# Fitting a minibinder to a Ner winged helix-turn-helix protein

An exposed hydrophobic helix face with charged residues around it poses a mixed chemical problem. A binder has to shield the nonpolar side chains from water while leaving the nearby charges either solvated or paired. Here that surface belongs to a Ner winged helix-turn-helix DNA-binding domain-containing protein from Tistrella.

Target sequence: MTLSVPTDPYVRTAWIVMQLRLRNTSLAEIARAHGWSKSVVSQALRSPLYLQEVAIADALDLTPEALFPERYDAAGHRRHPVKSTARSGGRNVEGKRPRRHAGAA

Starting design, an 88-residue minibinder: PSLAEEEAMLKAEYEKIAAEYEKIKGSGDAKAMKKLTKRAIKNLGQAADLLERTPFSDQALMLKIEAIFSGLFPILANLRRLVKEIEA

A model of the two together, with the target as the first chain:
């Protein structure tokens, strides 16, 4: 079994399911741990849902960029905004609520 | 059907896919390879869904389902490579 992340989104989806099970977890377990529906966690495998993709990548000991490289540009910046706000430094642009840390450093 | 019966159906489909792959892998027929790729991706997705519904306590069934993944991943990788070579 190769450790390389498949590039085809459908093959990658199945690979992720299998890799999680090898680590004694699952999409359902990730959903339960975060209070999400399993369907929203599953949707992150095909669509750019940042919070869920971070949780999946973390369960695999990967960065979100390593797992879903097409969702990031060459500089490592996400192509799809998480919210319509700048989250660094705790600025509040439109009353956004997330307390997501960048975690990069 | 029971989870074990679902696994048996997915394994049977995998065996047909593996046989078709061996038949066409040297043929240069990119259209047939693309068709088999779609079939294999469907089989893989169904195996993933079944794996997600399989209790962790049923280790024997988990291993059977994981064996389908182990067979399909190299086939899918090789089909992708072969189609790219043919159409380059």
């Amino acid at each position: 079994m190769t450790l390389s992340v498949p590039t085809d989104p459908y093959v990658r989806t199945a690979w992720i399911v299998m890799q999680l099970r090898l680590r004694n977890t699952s999409l359902a377990e990730i959903a339960r741990a975060h209070g999400w529906s399993k369907s929203v966690v599953s949707q992150a495998l095909r669509s750019p849902l940042y919070l869920q993709e971070v949780a999946i990548a973390d369960a695999l000991d990967l960065t979100p960029e390593a797992l879903f490289p097409e969702r990031y540009d060459a500089a490592g910046h996400r192509r799809h905004p998480v919210k319509s706000t700048a989250r660094s430094g705790g600025r509040n642009v439109e009353g956004k609520r997330p307390r997501r840390h960048a975690g990069a450093a | 059907p029971s989870l074990a019966e679902e696994e048996a159906m997915l394994k049977a489909e995998y065996e047909k896919i593996a046989a078709e792959y061996e038949k066409i892998k040297g043929s240069g027929d990119a259209k047939a390879m693309k068709k088999l790729t779609k079939r294999a991706i469907k089989n893989l997705g169904q195996a993933a869904d079944l794996l997600e519904r399989t209790p962790f306590s049923d280790q024997a069934l988990m291993l059977k389902i994981e064996a389908i993944f182990s067979g399909l991943f190299p086939i899918l990788a090789n089909l992708r490579r072969l189609v790219k070579e043919i159409e380059a």

All structures here are predicted, and every effect comes from a computed assessment of the interface rather than a measurement.

The starting design lays helices 2 and 3 against the target helix that carries V11, A14, V17, M18 and R21, and the loop between them reaches target N24 and T25. Each mutant makes one or more swaps in the binder and is compared with the working design, the best sequence up to that point.

## Around target V11

With I41E, in helix 2, the binder is predicted to bind more weakly. The isoleucine rests against target Y10 and V11, whereas the mutant cannot be placed reliably on the target. A likely reason is that glutamate puts a charge against nonpolar side chains that cannot replace the water it loses. I41 stays.

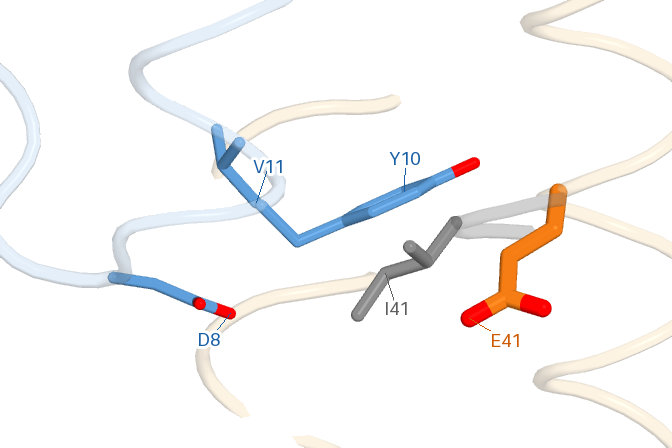
I41E beside target D8, Y10 and V11, with the old side chain in gray, the new one in orange and target residues in blue. Only one of the repeated predictions is pictured each time, with dashes for its possible hydrogen bonds; the discussion ignores those that don't recur across predictions.

The helix 3 mutant L76I is predicted to bind more tightly. Leucine sits against target V11 and isoleucine only grazes it, so the local contact does not explain the gain. Elsewhere, binder R80 trades a hydrogen bond to target T7 for packing and a salt bridge with target D8, and binder F56 reaches target S26. The binder may be seated a little differently. L76I enters the working design.

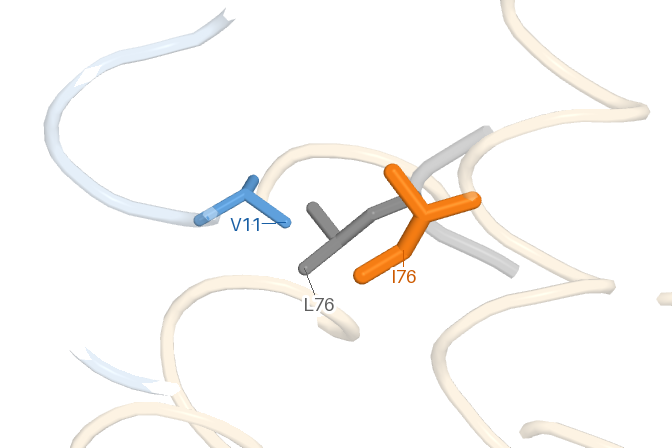
L76I next to target V11.

## Around target R21 and K38

Swapping in arginine on helix 3, M62R, is predicted to make the design bind more weakly. Methionine lies along target R21, while the new arginine only brushes target R21 and N24, and binder F56 loses target S26. Repulsion between the two positive side chains is a plausible cause. M62 is retained.

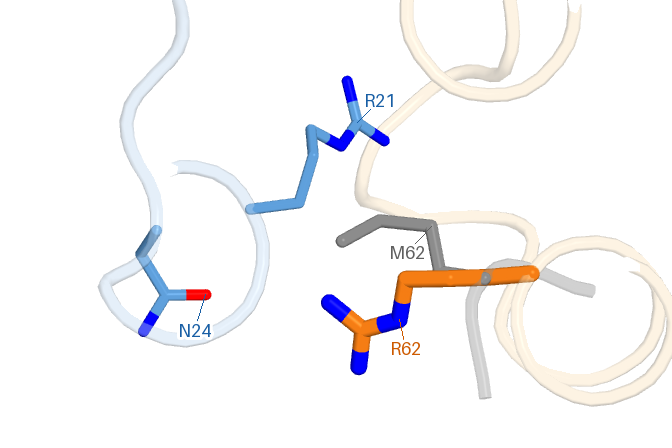
M62R near target R21 and N24.

A mutant combining E52K, Q59H and F69R is predicted to bind far more weakly. In the working design, binder E52 touches target V17 and forms a salt bridge with target K38, binder F69 covers target A14 and M18, and binder Q59 makes no lasting contact. The mutant has no dependable bound arrangement. Lysine facing lysine could be responsible, as could arginine on a hydrophobic patch, but the swaps cannot be separated. None is kept.

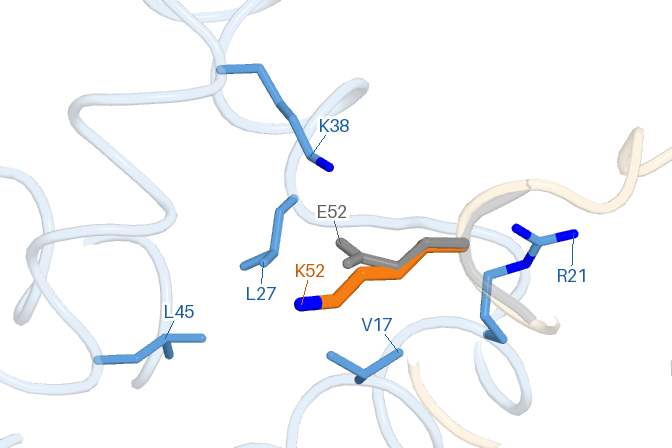
E52K with target V17, R21, L27, K38 and L45, the mutant laid onto the working design's pose.

E66M, in helix 3, gives a binder predicted to bind far more tightly. Glutamate merely skims target R21 and L22, whereas methionine settles against both and also against target M18. Binder M62 loses its contact with target R21. The gain probably comes from replacing a charge at the edge of the hydrophobic patch with a flexible nonpolar chain that covers more of it. M66 is carried forward.

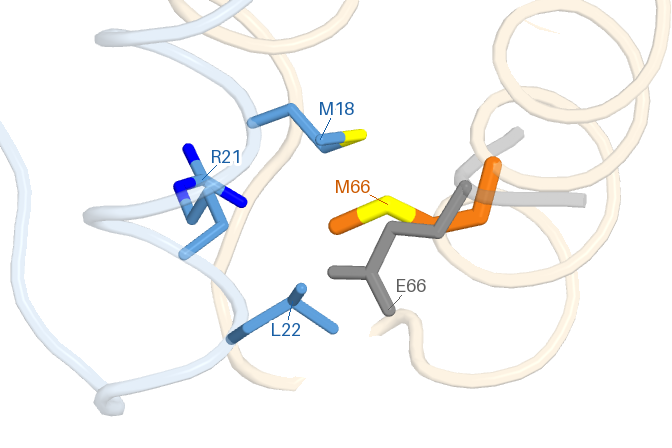
E66M with target M18, R21 and L22.

For E52Y, in helix 2, the prediction is that the binder holds far more weakly. Tyrosine cannot reproduce the glutamate's salt bridge to target K38, and its ring needs more room beside target V17. Lost charge pairing and added bulk are both reasonable explanations, though the modelled complex is too uncertain to show new contacts. E52 stays.

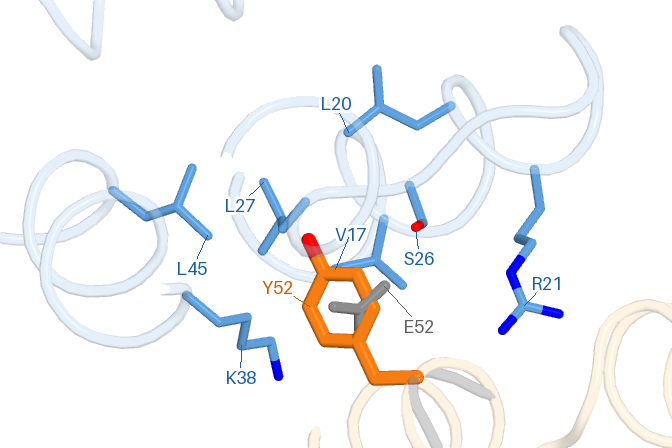
E52Y overlaid on the working design's pose, among target residues including V17, R21, L27 and K38.

## The connecting loop and its flanking helices

Together, L44I, F56N and R80W are predicted to make the design bind more weakly. Binder I44 keeps target A14 but lets go of V11. In the binder's loop, F56 spreads across target R21, N24, T25 and S26, while asparagine offers just a hydrogen bond to R21. Binder W80 lies against target D8 and V11 without the former salt bridge, and binder M62 regains target R21. Lost packing or lost charge pairing could account for the result, and no single swap can be blamed. The working design is unchanged.

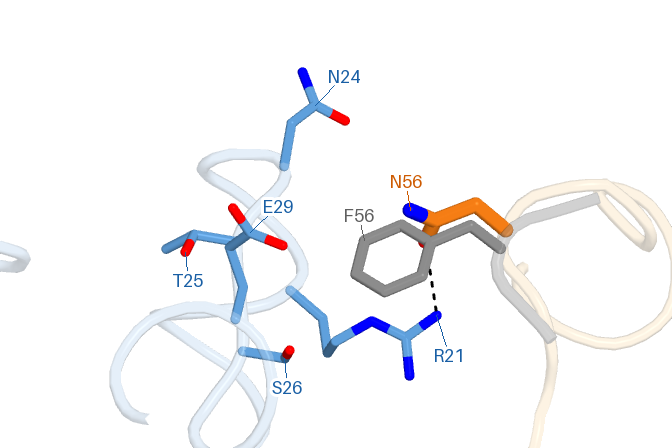
F56N with target R21, N24, T25, S26 and E29.

The single swap L51F, in helix 2, yields a mutant predicted to bind far more weakly. Leucine fits against target V17 and R21. Phenylalanine keeps the backbone hydrogen bond and packing with R21, but contacts target M18 in place of V17.

The changes spread along the interface. Binder I41 moves from target V11 to Y10, binder F56 loses target S26, and binder M66 loses target R21. Meanwhile binder I76 gains target V11, and binder E52 gains a backbone hydrogen bond to target R21. The ring appears too bulky to fit without shifting its neighbours, so being hydrophobic is not enough here. L51 remains.

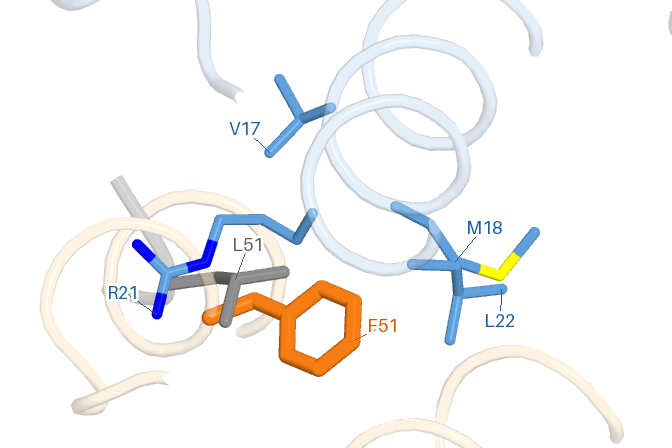
L51F among target V17, M18, R21 and L22.

## The charged borders and the hydrophobic centre

R80K, in helix 3, leaves predicted binding about the same. Lysine lies against target D8 and forms a salt bridge with it, just as arginine does, so the two seem interchangeable here. The working design keeps R80.

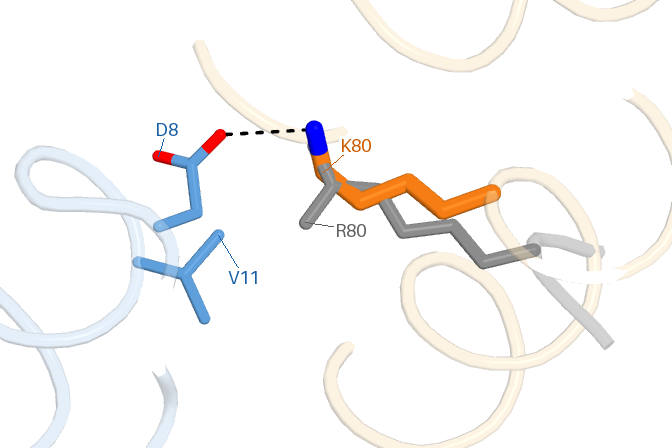
R80K beside target D8 and V11.

The combination of E52Y, M66R and I76L is predicted to bind far more weakly, and no trustworthy placement emerges. It removes the acidic partner of target K38, puts a positive charge where methionine meets target M18, R21 and L22, and restores leucine near target V11. E52Y alone already causes a large predicted loss, so the share of the other swaps is unknown. All three are dropped.

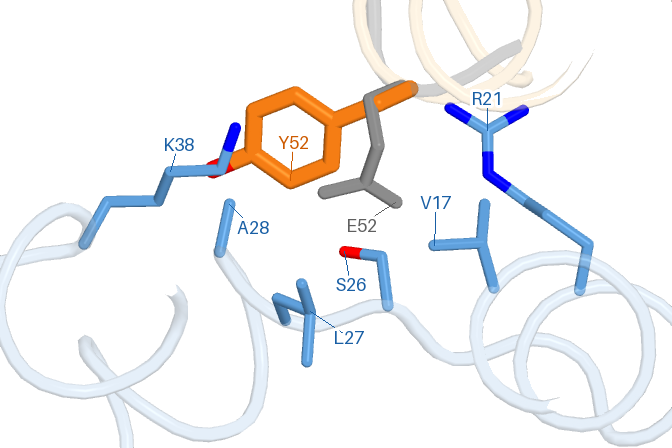
E52Y from the combined mutant, laid onto the working design's pose with target V17, R21, S26, L27, A28 and K38.

With G26N, F69M and R80K, the binder is predicted to bind more tightly. Binder position 26 lies in a loop and has no persistent target contact before or after. Binder M69 covers target A14 and M18 as phenylalanine does, and binder K80 preserves the salt bridge to target D8. Target R21 gains a backbone hydrogen bond with binder E52 and packing from binder M62, while losing binder M66.

R80K makes no clear difference alone, which points toward the other swaps or the combination. Flexible methionine may let the helices settle differently, but its effect is not isolated. All three join the working design.

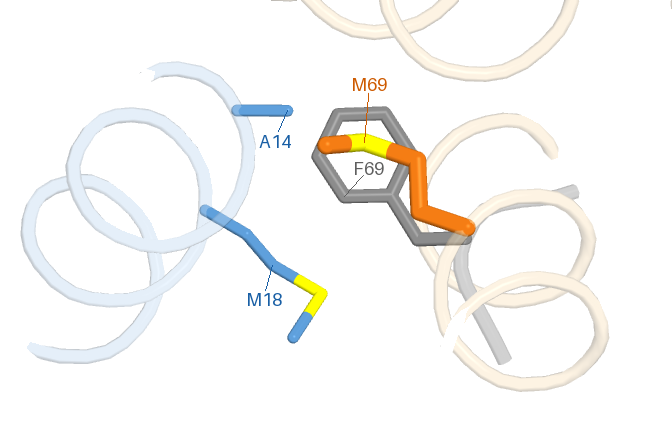
F69M against target A14 and M18.

A mutant carrying A47V, E52M and M69F is predicted to bind far more weakly, and its position on the target is unresolved. Binder A47 has no regular target contact, and M69F returns the earlier ring to the position facing target A14 and M18. Methionine at binder position 52 cannot form a salt bridge with target K38. That loss would fit the other mutants lacking E52, although the accompanying swaps may contribute. The mutant is set aside.

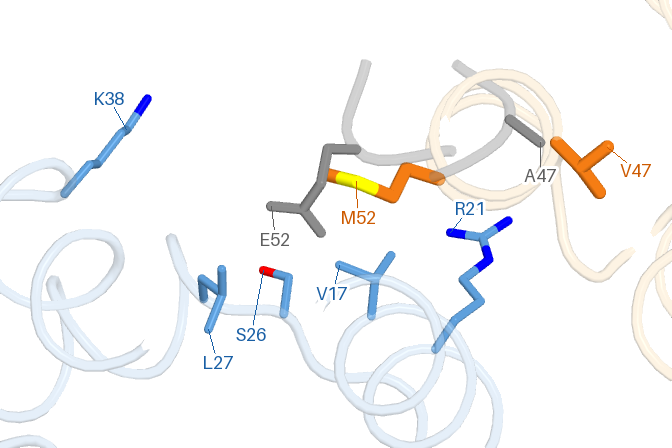
E52M and A47V with target V17, R21, S26, L27 and K38.

On its own, L44I is predicted to bind about as tightly as the working design. Leucine in helix 2 touches target V11 and A14, and isoleucine touches only A14. This particular contact with V11 seems dispensable, perhaps because binder I41 and F73 also cover that residue. L44 stays.

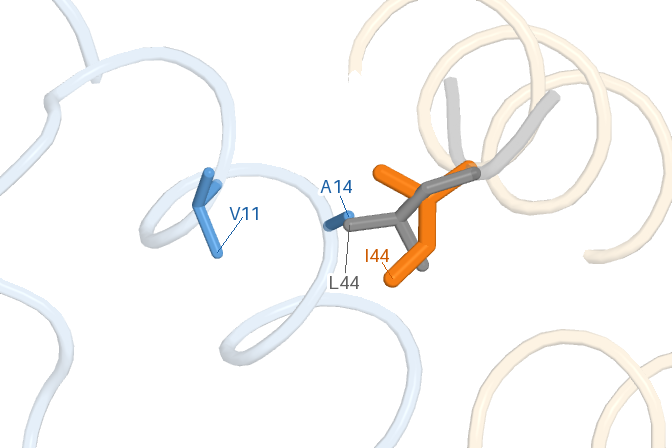
L44I next to target V11 and A14.

## The outer surface and the rim

M9I, in helix 1, brings no appreciable change in predicted binding. Neither side chain makes sustained contact with the target, which probably explains the indifference. The swap is not adopted.

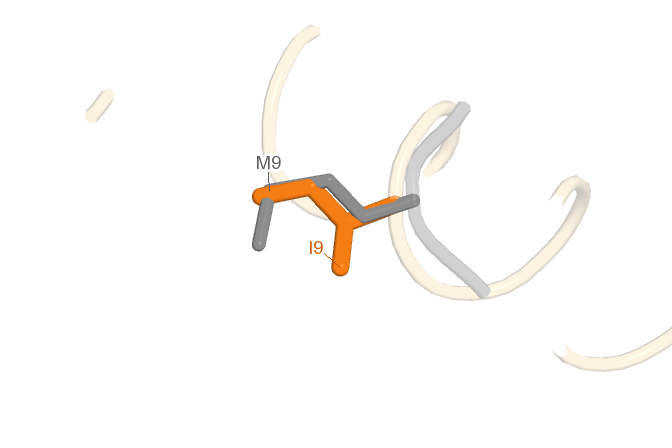
M9I, with no target residue close enough to be drawn.

Predicted binding is essentially unchanged by L63R, in helix 3. Although the position adjoins binder M62, neither leucine nor arginine engages the target consistently. Successive helix residues point about 100 degrees apart, which may be why arginine is tolerated here and costly next door. L63 is retained.

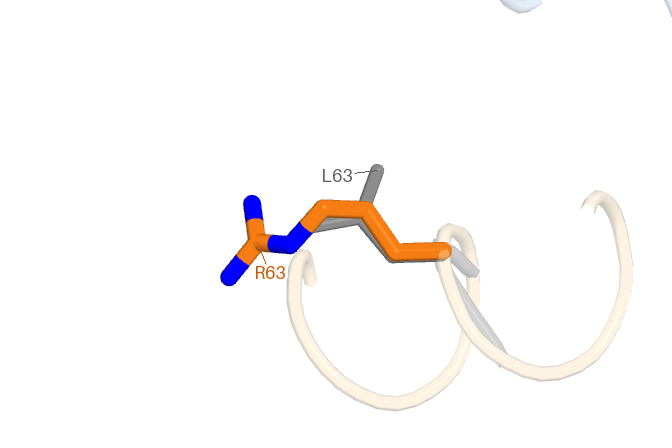
L63R, with no target residue within drawing range.

The K80F mutant is expected to bind about as well as the working design. Phenylalanine still lies against target D8 but cannot form the salt bridge. That ion pair may contribute little, as is common for charges near solvent, or the ring's packing may make up for it. K80 stays.

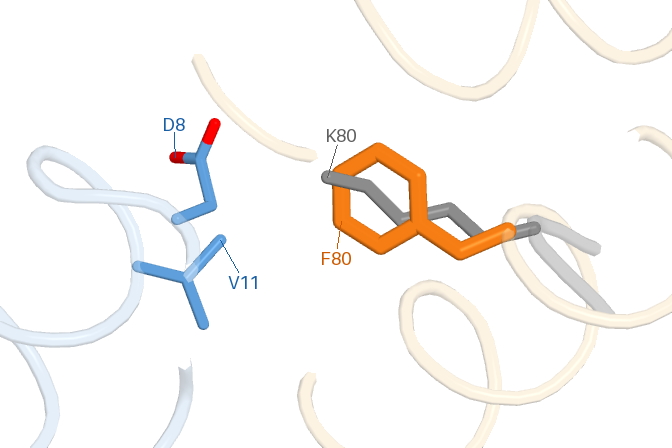
K80F beside target D8 and V11.

F56L, in the connecting loop, leaves predicted affinity roughly level. In the working design the ring touches target R21, N24, T25, S26 and E29, while leucine keeps only R21 and E29. A smaller nonpolar side chain against target R21 therefore appears sufficient. F56 is kept.

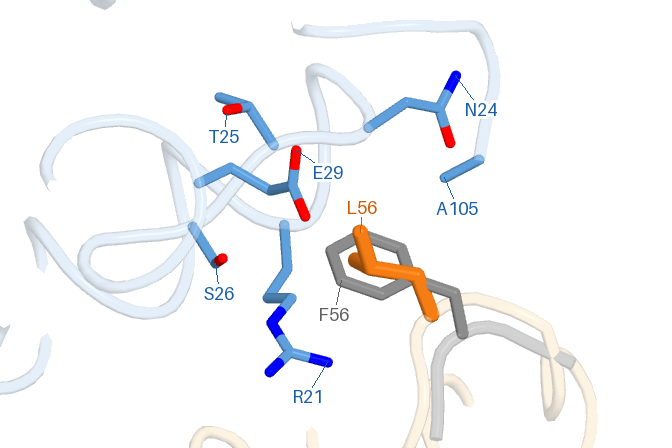
F56L with target R21, N24, T25, S26, E29 and A105.

## The whole interface

The best design of the series carries G26N, E66M, F69M, L76I and R80K. It is predicted to bind far more tightly than the starting design, and its interface is modelled with confidence.

Final sequence: PSLAEEEAMLKAEYEKIAAEYEKIKNSGDAKAMKKLTKRAIKNLGQAADLLERTPFSDQALMLKIMAIMSGLFPIIANLKRLVKEIEA

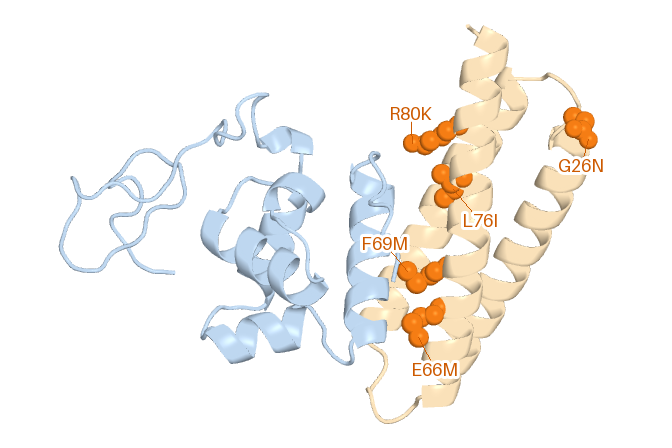
The final complex, with the target in pale blue, the binder in pale orange and the side chains that differ from the start as orange spheres.

The predictions favor a continuous nonpolar surface over the target helix from V11 to L22. Binder I41, L44, A48 and L51 supply one side, and M62, M66, M69 and F73 the other, although A48 and F73 are never varied. The clearest preferences are for methionine over glutamate at binder position 66, beside target M18 and L22, and for leucine over phenylalanine at position 51. Isoleucine is favored over leucine at binder position 76, while methionine at 69 is supported only as part of a combination.

Among the binder's charges, the predictions favor glutamate at position 52, facing target K38, since every mutant that replaces it fares far worse. Target R21 is met by nonpolar side chains and by backbone hydrogen bonds with binder L51, E52 and T54. Other binder positions allow more freedom: 56 accepts phenylalanine or leucine, 44 leucine or isoleucine, and 80 arginine, lysine or phenylalanine. The binder changes to avoid, according to these predictions, are losing the acid at 52, placing a bulky ring at 51, and putting charged side chains on the nonpolar face at 41, 62 or 66.